The target is the copper-sensing transcriptional repressor CsoR.

Target sequence: MAQNHANRDKAVINFKKAQTHLARIQKMLSEDAYCVDIMQQNLAVIGLLKSAHKMLMEDHLHSCFQSAMQSDDNKVKSKMTDEILTVMNLLNR

Starting minibinder sequence: MSRRERRRAYRRAFRDLQNALRNALPASIAANEGDPESKRRARRARRRVLRRWDRFKRALDQQ

A model of the two together, with the target as the first chain:
């Protein structure tokens, strides 16, 4: 569970902005807008999603990861560690 | 800082974060014994993950 709502709130804002941009992209496609303009909007969505992902990772490392690693349950510790390493590798793609 | 240097710093920061995460697990498991020294090592390992994350964030922002 997140202890710092600021990062979570910032991530929600970025996801909402991305949703708005995606709706605009769909409208631009329906109107046969210049494809470079559509690609620029798509790059903005990618930037927003990457920023939201960094905020979620920071929140998780400061809260849930810390709590899980202080648990007595080695399955919880191992599962959390594996999950973070997996998400990190996907971010690096 | 040159483009080549930024790329090397990014890869080093990513690897260092991975290693910090991998090292935190055995330190945390050892802390189950409850002795103060094992608990201190586990706490340091958890803090290292946060410091490596901060470093990786800065390297990622410079890409």
């Amino acid at each position: 569970m997140a202890q710092n709502h600021a990062n979570r709130d910032k991530a929600v804002i970025n996801f909402k902005k991305a949703q708005t941009h995606l709706a605009r992209i769909q409208k631009m496609l329906s109107e046969d807008a210049y494809c470079v303009d559509i690609m620029q909007q798509n790059l903005a969505v990618i930037g927003l999603l990457k920023s939201a992902h960094k905020m979620l990772m920071e929140d998780h490392l400061h809260s849930c990861f810390q709590s899980a690693m202080q648990s007595d349950d080695n399955k919880v510790k191992s599962k959390m560690t594996d999950e973070i390493l997996t998400v990190m590798n996907l971010l690096n793609r | 800082m040159s483009r080549r240097e930024r790329r090397r710093a990014y890869r080093r920061a990513f690897r260092d974060l991975q290693n910090a995460l991998r090292n935190a697990l055995p330190a945390s498991i050892a802390a189950n014994e409850g002795d103060p020294e094992s608990k201190r090592r586990a706490r340091r390992a958890r803090r290292r993950v946060l410091r490596r994350w901060d470093r990786f964030k800065r390297a990622l922002d410079q890409q």

All structures and outcomes here are computed predictions, with no experimental confirmation.

## Mutant 1

Checked in silico, L21->D with R46->M looks like a large downgrade. In the starting design, binder L21 sits among target F65, I84, L85 and M88, while binder R46 hydrogen-bonds to target Q66. The mutant cannot be placed reliably on the target. Burying a charge in a hydrophobic patch is a plausible cause, though losing the arginine may also matter.

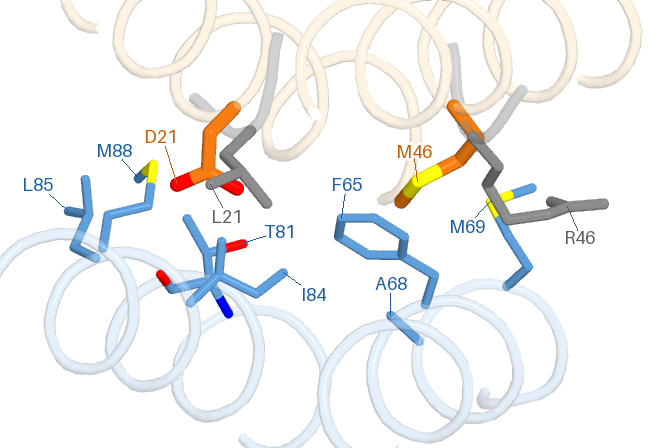
L21->D and R46->M near target F65, M69, I84 and L85, with old side chains gray, new ones orange and target residues blue. These views use one predicted model apiece and draw its polar contacts as dashes; the text follows the consensus of the predictions, so the two can differ.

## Mutant 2

If W53->Y and L60->D are introduced, the predicted verdict for binding is improvement. Binder Y53 keeps the tryptophan's contacts with target M57, E58 and L61 and adds a hydrogen bond to the backbone of target K54. Binder D60 forms a salt bridge with that same lysine, where leucine merely rests against it. Either polar interaction could explain the gain. This mutant becomes the current lead.

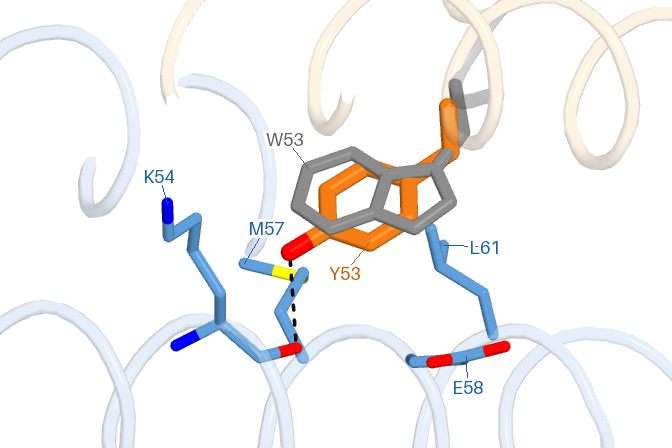
W53->Y beside target K54, M57, E58 and L61.

## Mutant 3

Swap in Y10->F, F14->L, Q18->K and F56->Y, and the design ends up a stronger predicted binder. Binder F56 has no stable contact, whereas Y56 lies against target M88 and hydrogen-bonds to target N92, perhaps replacing the bond lost with binder Y10. Binder L14 keeps target N92 but gives up M88, and binder K18 preserves the contacts with target L85 and N89. No single swap can be credited, and all four join the current lead.

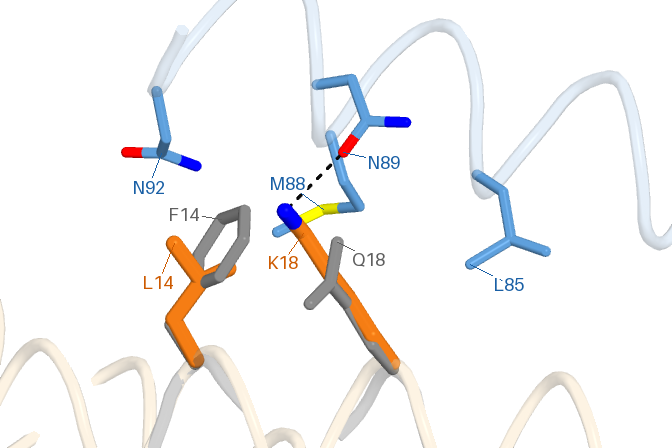
Q18->K and F14->L facing target L85, M88, N89 and N92.

## Mutant 4

After L14->E and Y56->E, the binder is expected to bind far more loosely. Both original side chains meet target N92, and the tyrosine also covers target M88. No dependable complex emerges, possibly because carboxylates are costly to strip of water beside a methionine.

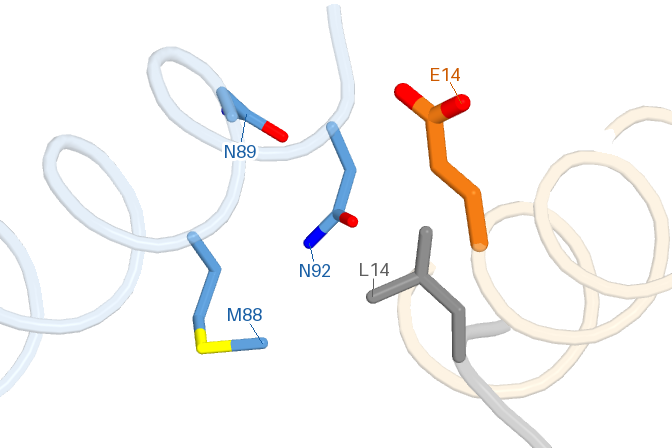
L14->E, overlaid on the current lead's pose, near target M88, N89 and N92.

## Mutant 5

With S28->L and I29->T, the modelled interaction loses much of its strength against the current lead. Binder S28 hydrogen-bonds to target K77 and the backbone of target M69, while binder I29 touches target N74. The mutant's placement is uncertain. Leucine may be too bulky or nonpolar for the serine's site, and threonine offers less hydrophobic surface than isoleucine.

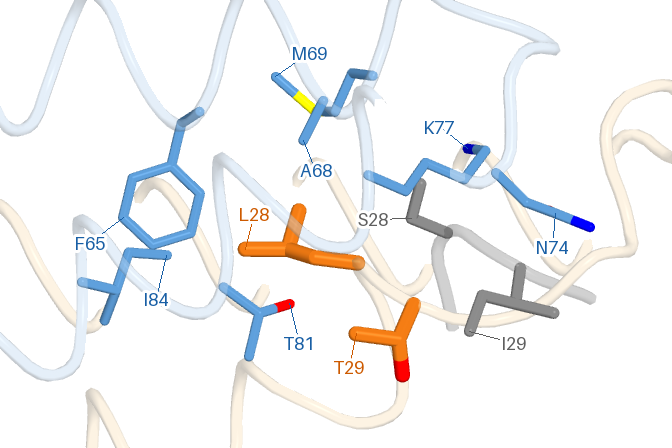
S28->L and I29->T beside target M69, N74 and K77.

## Mutant 6

For predicted binding, the combination of L14->V, L17->T, K57->W and D61->E is very harmful. In the current lead, binder L14 and L17 meet target N92 and M88, and binder K57 and D61 pair with target E58 and K54. The mutant finds no convincing fit. Tryptophan cannot keep the salt bridge, and the β-branched valine and threonine may weaken the first helix.

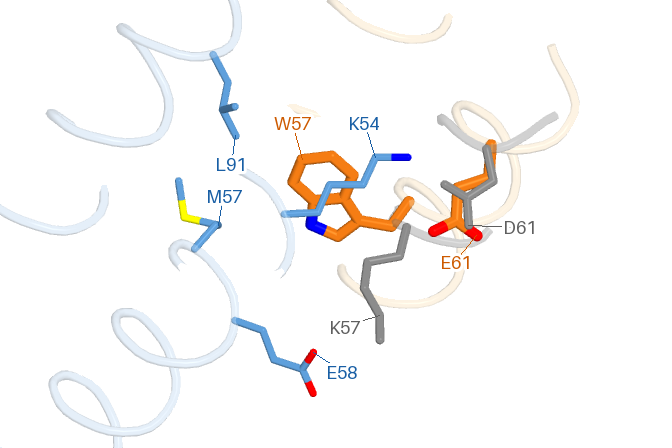
K57->W and D61->E near target K54, M57 and E58.

## Mutant 7

In silico, R46->L with L50->K looks like a major downgrade. Binder R46 stretches along target Q66, M69 and Q70, and binder L50 rests on target L61 and H62. The new contacts are unresolved, but leucine lacks arginine's reach and hydrogen bonding, and lysine probably puts a charge against nonpolar surface.

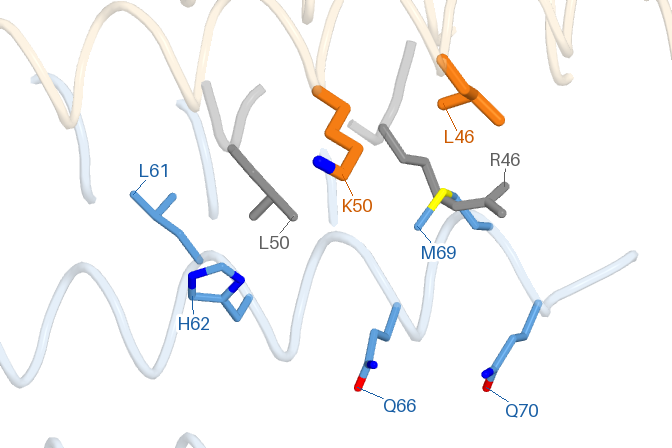
R46->L and L50->K facing target L61, H62, Q66, M69 and Q70.

## Mutant 8

If L50->Q and Y56->Q are introduced, the computed verdict is severe impairment. The leucine and tyrosine cover target L61 and M88 respectively, and without them no binding mode is well supported. Glutamine can hydrogen-bond, but it probably replaces their hydrophobic packing poorly.

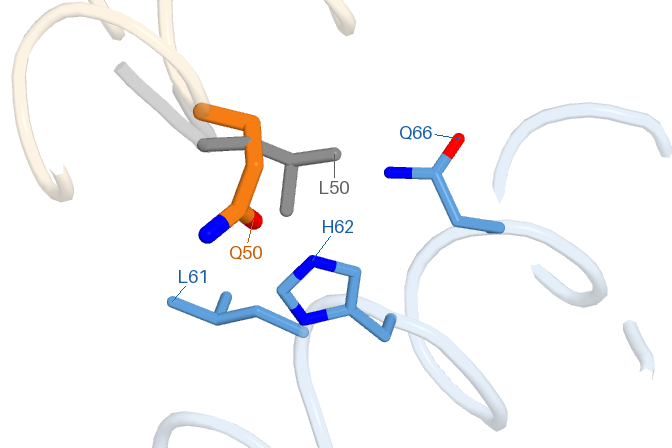
L50->Q, overlaid on the current lead's pose, near target L61, H62 and Q66.

## Mutant 9

Swap in L25->F and I29->L, and the design ends up a much weaker predicted binder. Binder L25 fits against target M69, K77 and S78, and binder I29 against target N74. Both replacements are hydrophobic, yet the mutant has no reliable placement, which suggests that shape matters here.

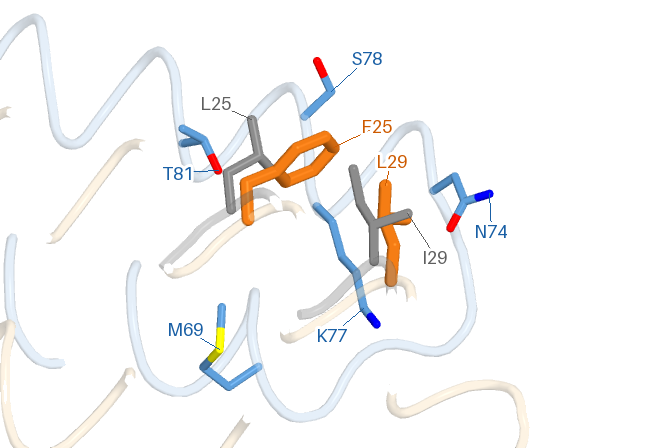
L25->F and I29->L beside target M69, N74, K77 and S78.

## Mutant 10

After L21->I, I29->T, Y56->H and K57->I, the binder is predicted to hold far more loosely. The swaps remove the charge that pairs with target E58 and reshape side chains meeting target F65, N74 and M88. With no trustworthy complex to inspect, the loss cannot be apportioned.

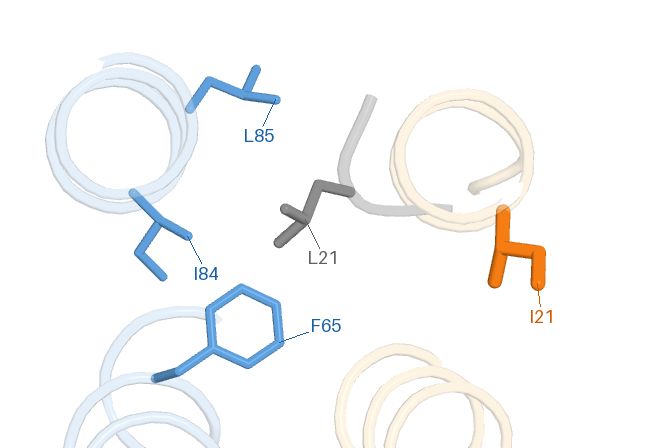
L21->I, overlaid on the current lead's pose, among target F65, I84 and L85.

## Mutant 11

With K57->E and D61->W, the modelled interaction weakens sharply against the current lead. Binder K57 and D61 form salt bridges with target E58 and K54. The new arrangement is uncertain, but glutamate would face a like charge and tryptophan cannot form an ion pair, so lost charge complementarity is a likely cause.

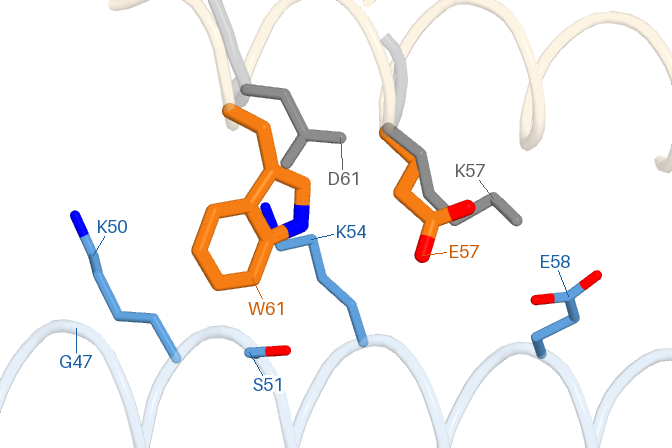
K57->E and D61->W, overlaid on the current lead's pose, near target K50, K54 and E58.

## Mutant 12

For predicted binding, the set F10->W, L21->V, L25->A and D61->S is harmful. Binder W10 only grazes target N92, as phenylalanine does, and binder V21 still reaches the hydrophobic patch. However, binder A25 loses target S78, binder S61 gives up the salt bridge to target K54, and binder R46 loses its hydrogen bond. These losses may outweigh new packing by binder A24 against target F65 and M69.

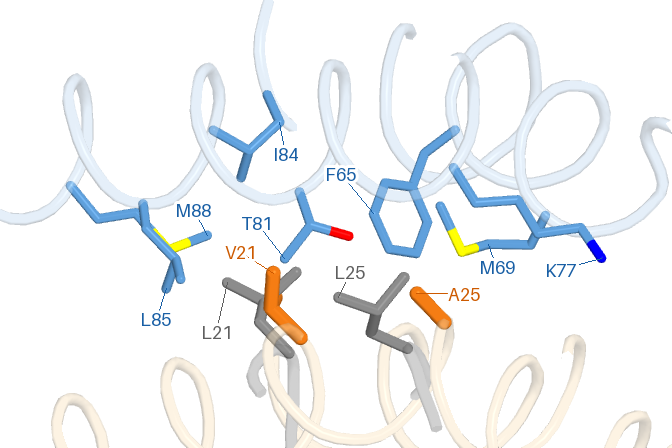
L21->V and L25->A near target F65, M69, K77, I84 and L85.

## Mutant 13

Checked computationally, K18->E with I29->R looks like a downgrade. Binder R29 keeps target N74 and adds a hydrogen bond to target S78. Binder E18, however, loses the lysine's bond to target N89, and binder Y56 slips off target M88. The new contacts apparently do not repay those lost.

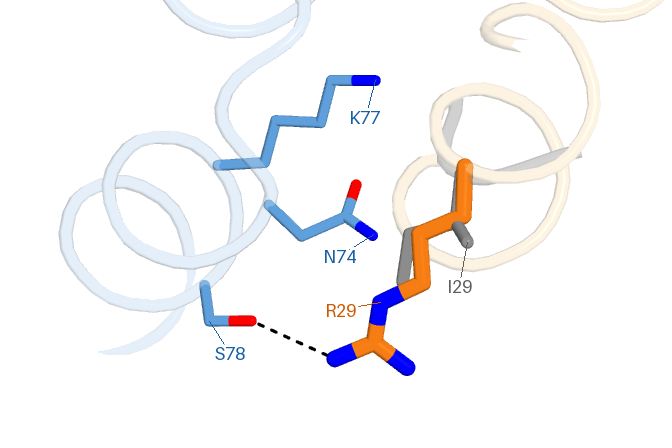
I29->R beside target N74, K77 and S78.

## Mutant 14

If L14->A and R46->S are introduced, binding is predicted to be greatly impaired. Binder A14 only brushes target M88 and N92, while binder S46 skims target Q66 and M69 without the arginine's hydrogen bond. Both side chains seem too short to span the interface.

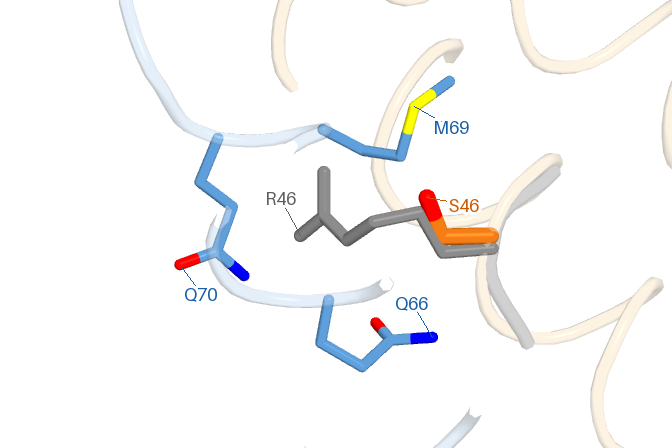
R46->S facing target Q66, M69 and Q70.

## Mutant 15

Swap in L17->F and S28->N, and the predicted binder ends up stronger. Binder L17 touches only target M88, whereas F17 also reaches target L61 and I84. Binder N28 loses the serine's side-chain hydrogen bonds but stays against target M69 and K77, keeping its backbone bond to the lysine. Fuller hydrophobic packing by the ring is a plausible explanation, though neither swap is tested alone. Both enter the current lead.

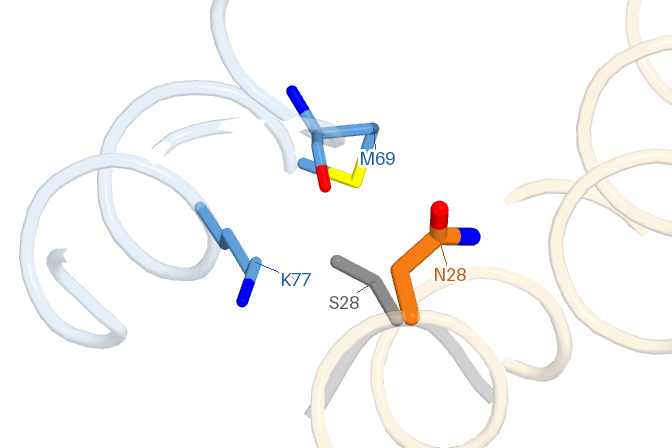
S28->N beside target M69 and K77.

## Mutant 16

After I29->T and L50->N, the binder is expected to bind much more loosely. The original side chains lie against target N74, L61 and H62, and the mutant settles into no clear position. Smaller, more polar replacements probably cover these surfaces poorly.

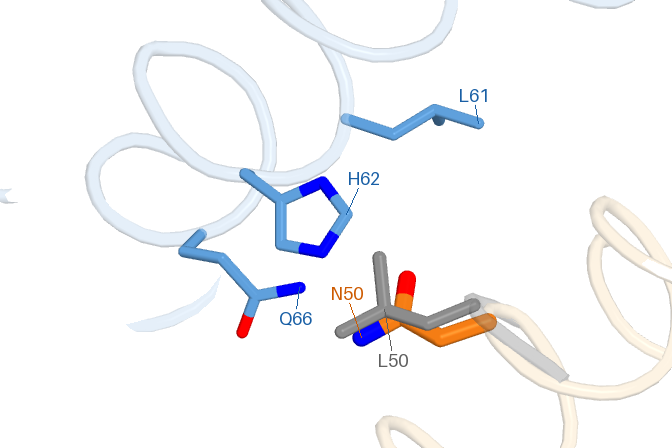
L50->N, overlaid on the current lead's pose, near target L61, H62 and Q66.

## Mutant 17

With L14->G and R46->K, the computed interaction falls far below that of the current lead. Binder G14 loses target N92, as does the hydrogen bond from binder Y56, and glycine may also loosen the helix. Binder K46 meets target F65 instead of Q66, M69 and Q70, suggesting that positive charge alone does not reproduce arginine's contacts.

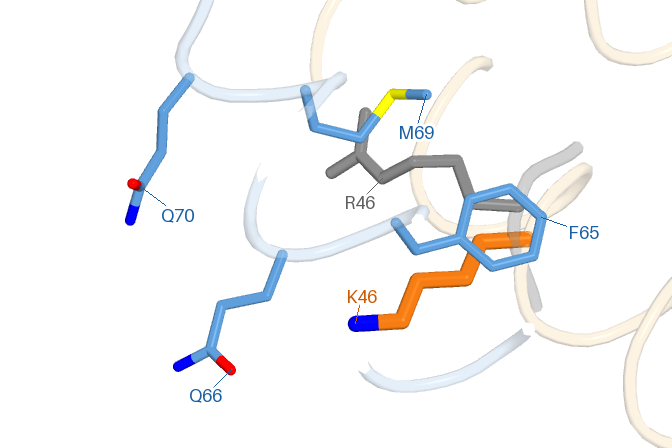
R46->K near target F65, Q66, M69 and Q70.

## Mutant 18

For predicted binding, R22->Q, L25->N, K57->H and D60->N are together very harmful. In the current lead, binder R22 leans on target L85, and binder L25 on target K77 and S78. Binder K57 pairs with target E58, and binder D60 with target K50 and K54. The mutant gives no credible complex, plausibly because it sacrifices both packing and salt bridges.

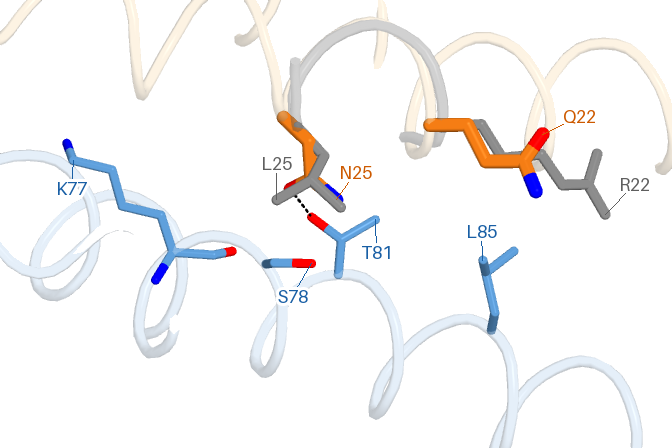
L25->N and R22->Q beside target K77, S78, T81 and L85.

## What the target wants

The best design overall is mutant 15, which carries Y10->F, F14->L, L17->F, Q18->K, S28->N, W53->Y, F56->Y and L60->D. Its interface is modelled with confidence, and it is predicted to bind far better than the starting design.

Final sequence: MSRRERRRAFRRALRDFKNALRNALPANIAANEGDPESKRRARRARRRVLRRYDRYKRADDQQ

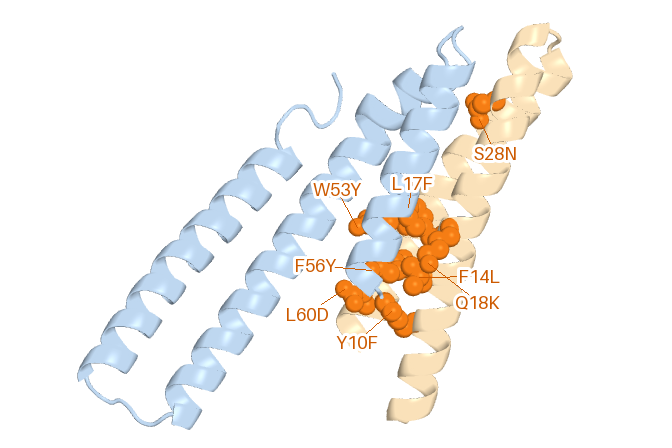
The final complex, with the target pale blue, the binder pale orange and side chains that differ from the start as orange spheres.

The predictions favor a hydrophobic center, with binder F17, L21, V49 and L50 covering target L61, F65, I84, L85 and M88. Around it, they favor side chains that both pack and hydrogen-bond: binder K18, R46, Y53 and Y56, bonding respectively to target N89, Q66, the K54 backbone and N92. Binder L25, N28, I29 and N32 fit the region around target N74 and K77. At the opposite end, binder K57 complements target E58, while binder D60 and D61 pair with target K54, and D60 also with target K50.

The predictions disfavor charged or polar replacements for binder L21 and L50, very small side chains at binder positions 14 and 46, reshaping of binder L25 and I29, and loss of the salt bridges. Because every mutant combines swaps, these preferences for individual positions remain inferences.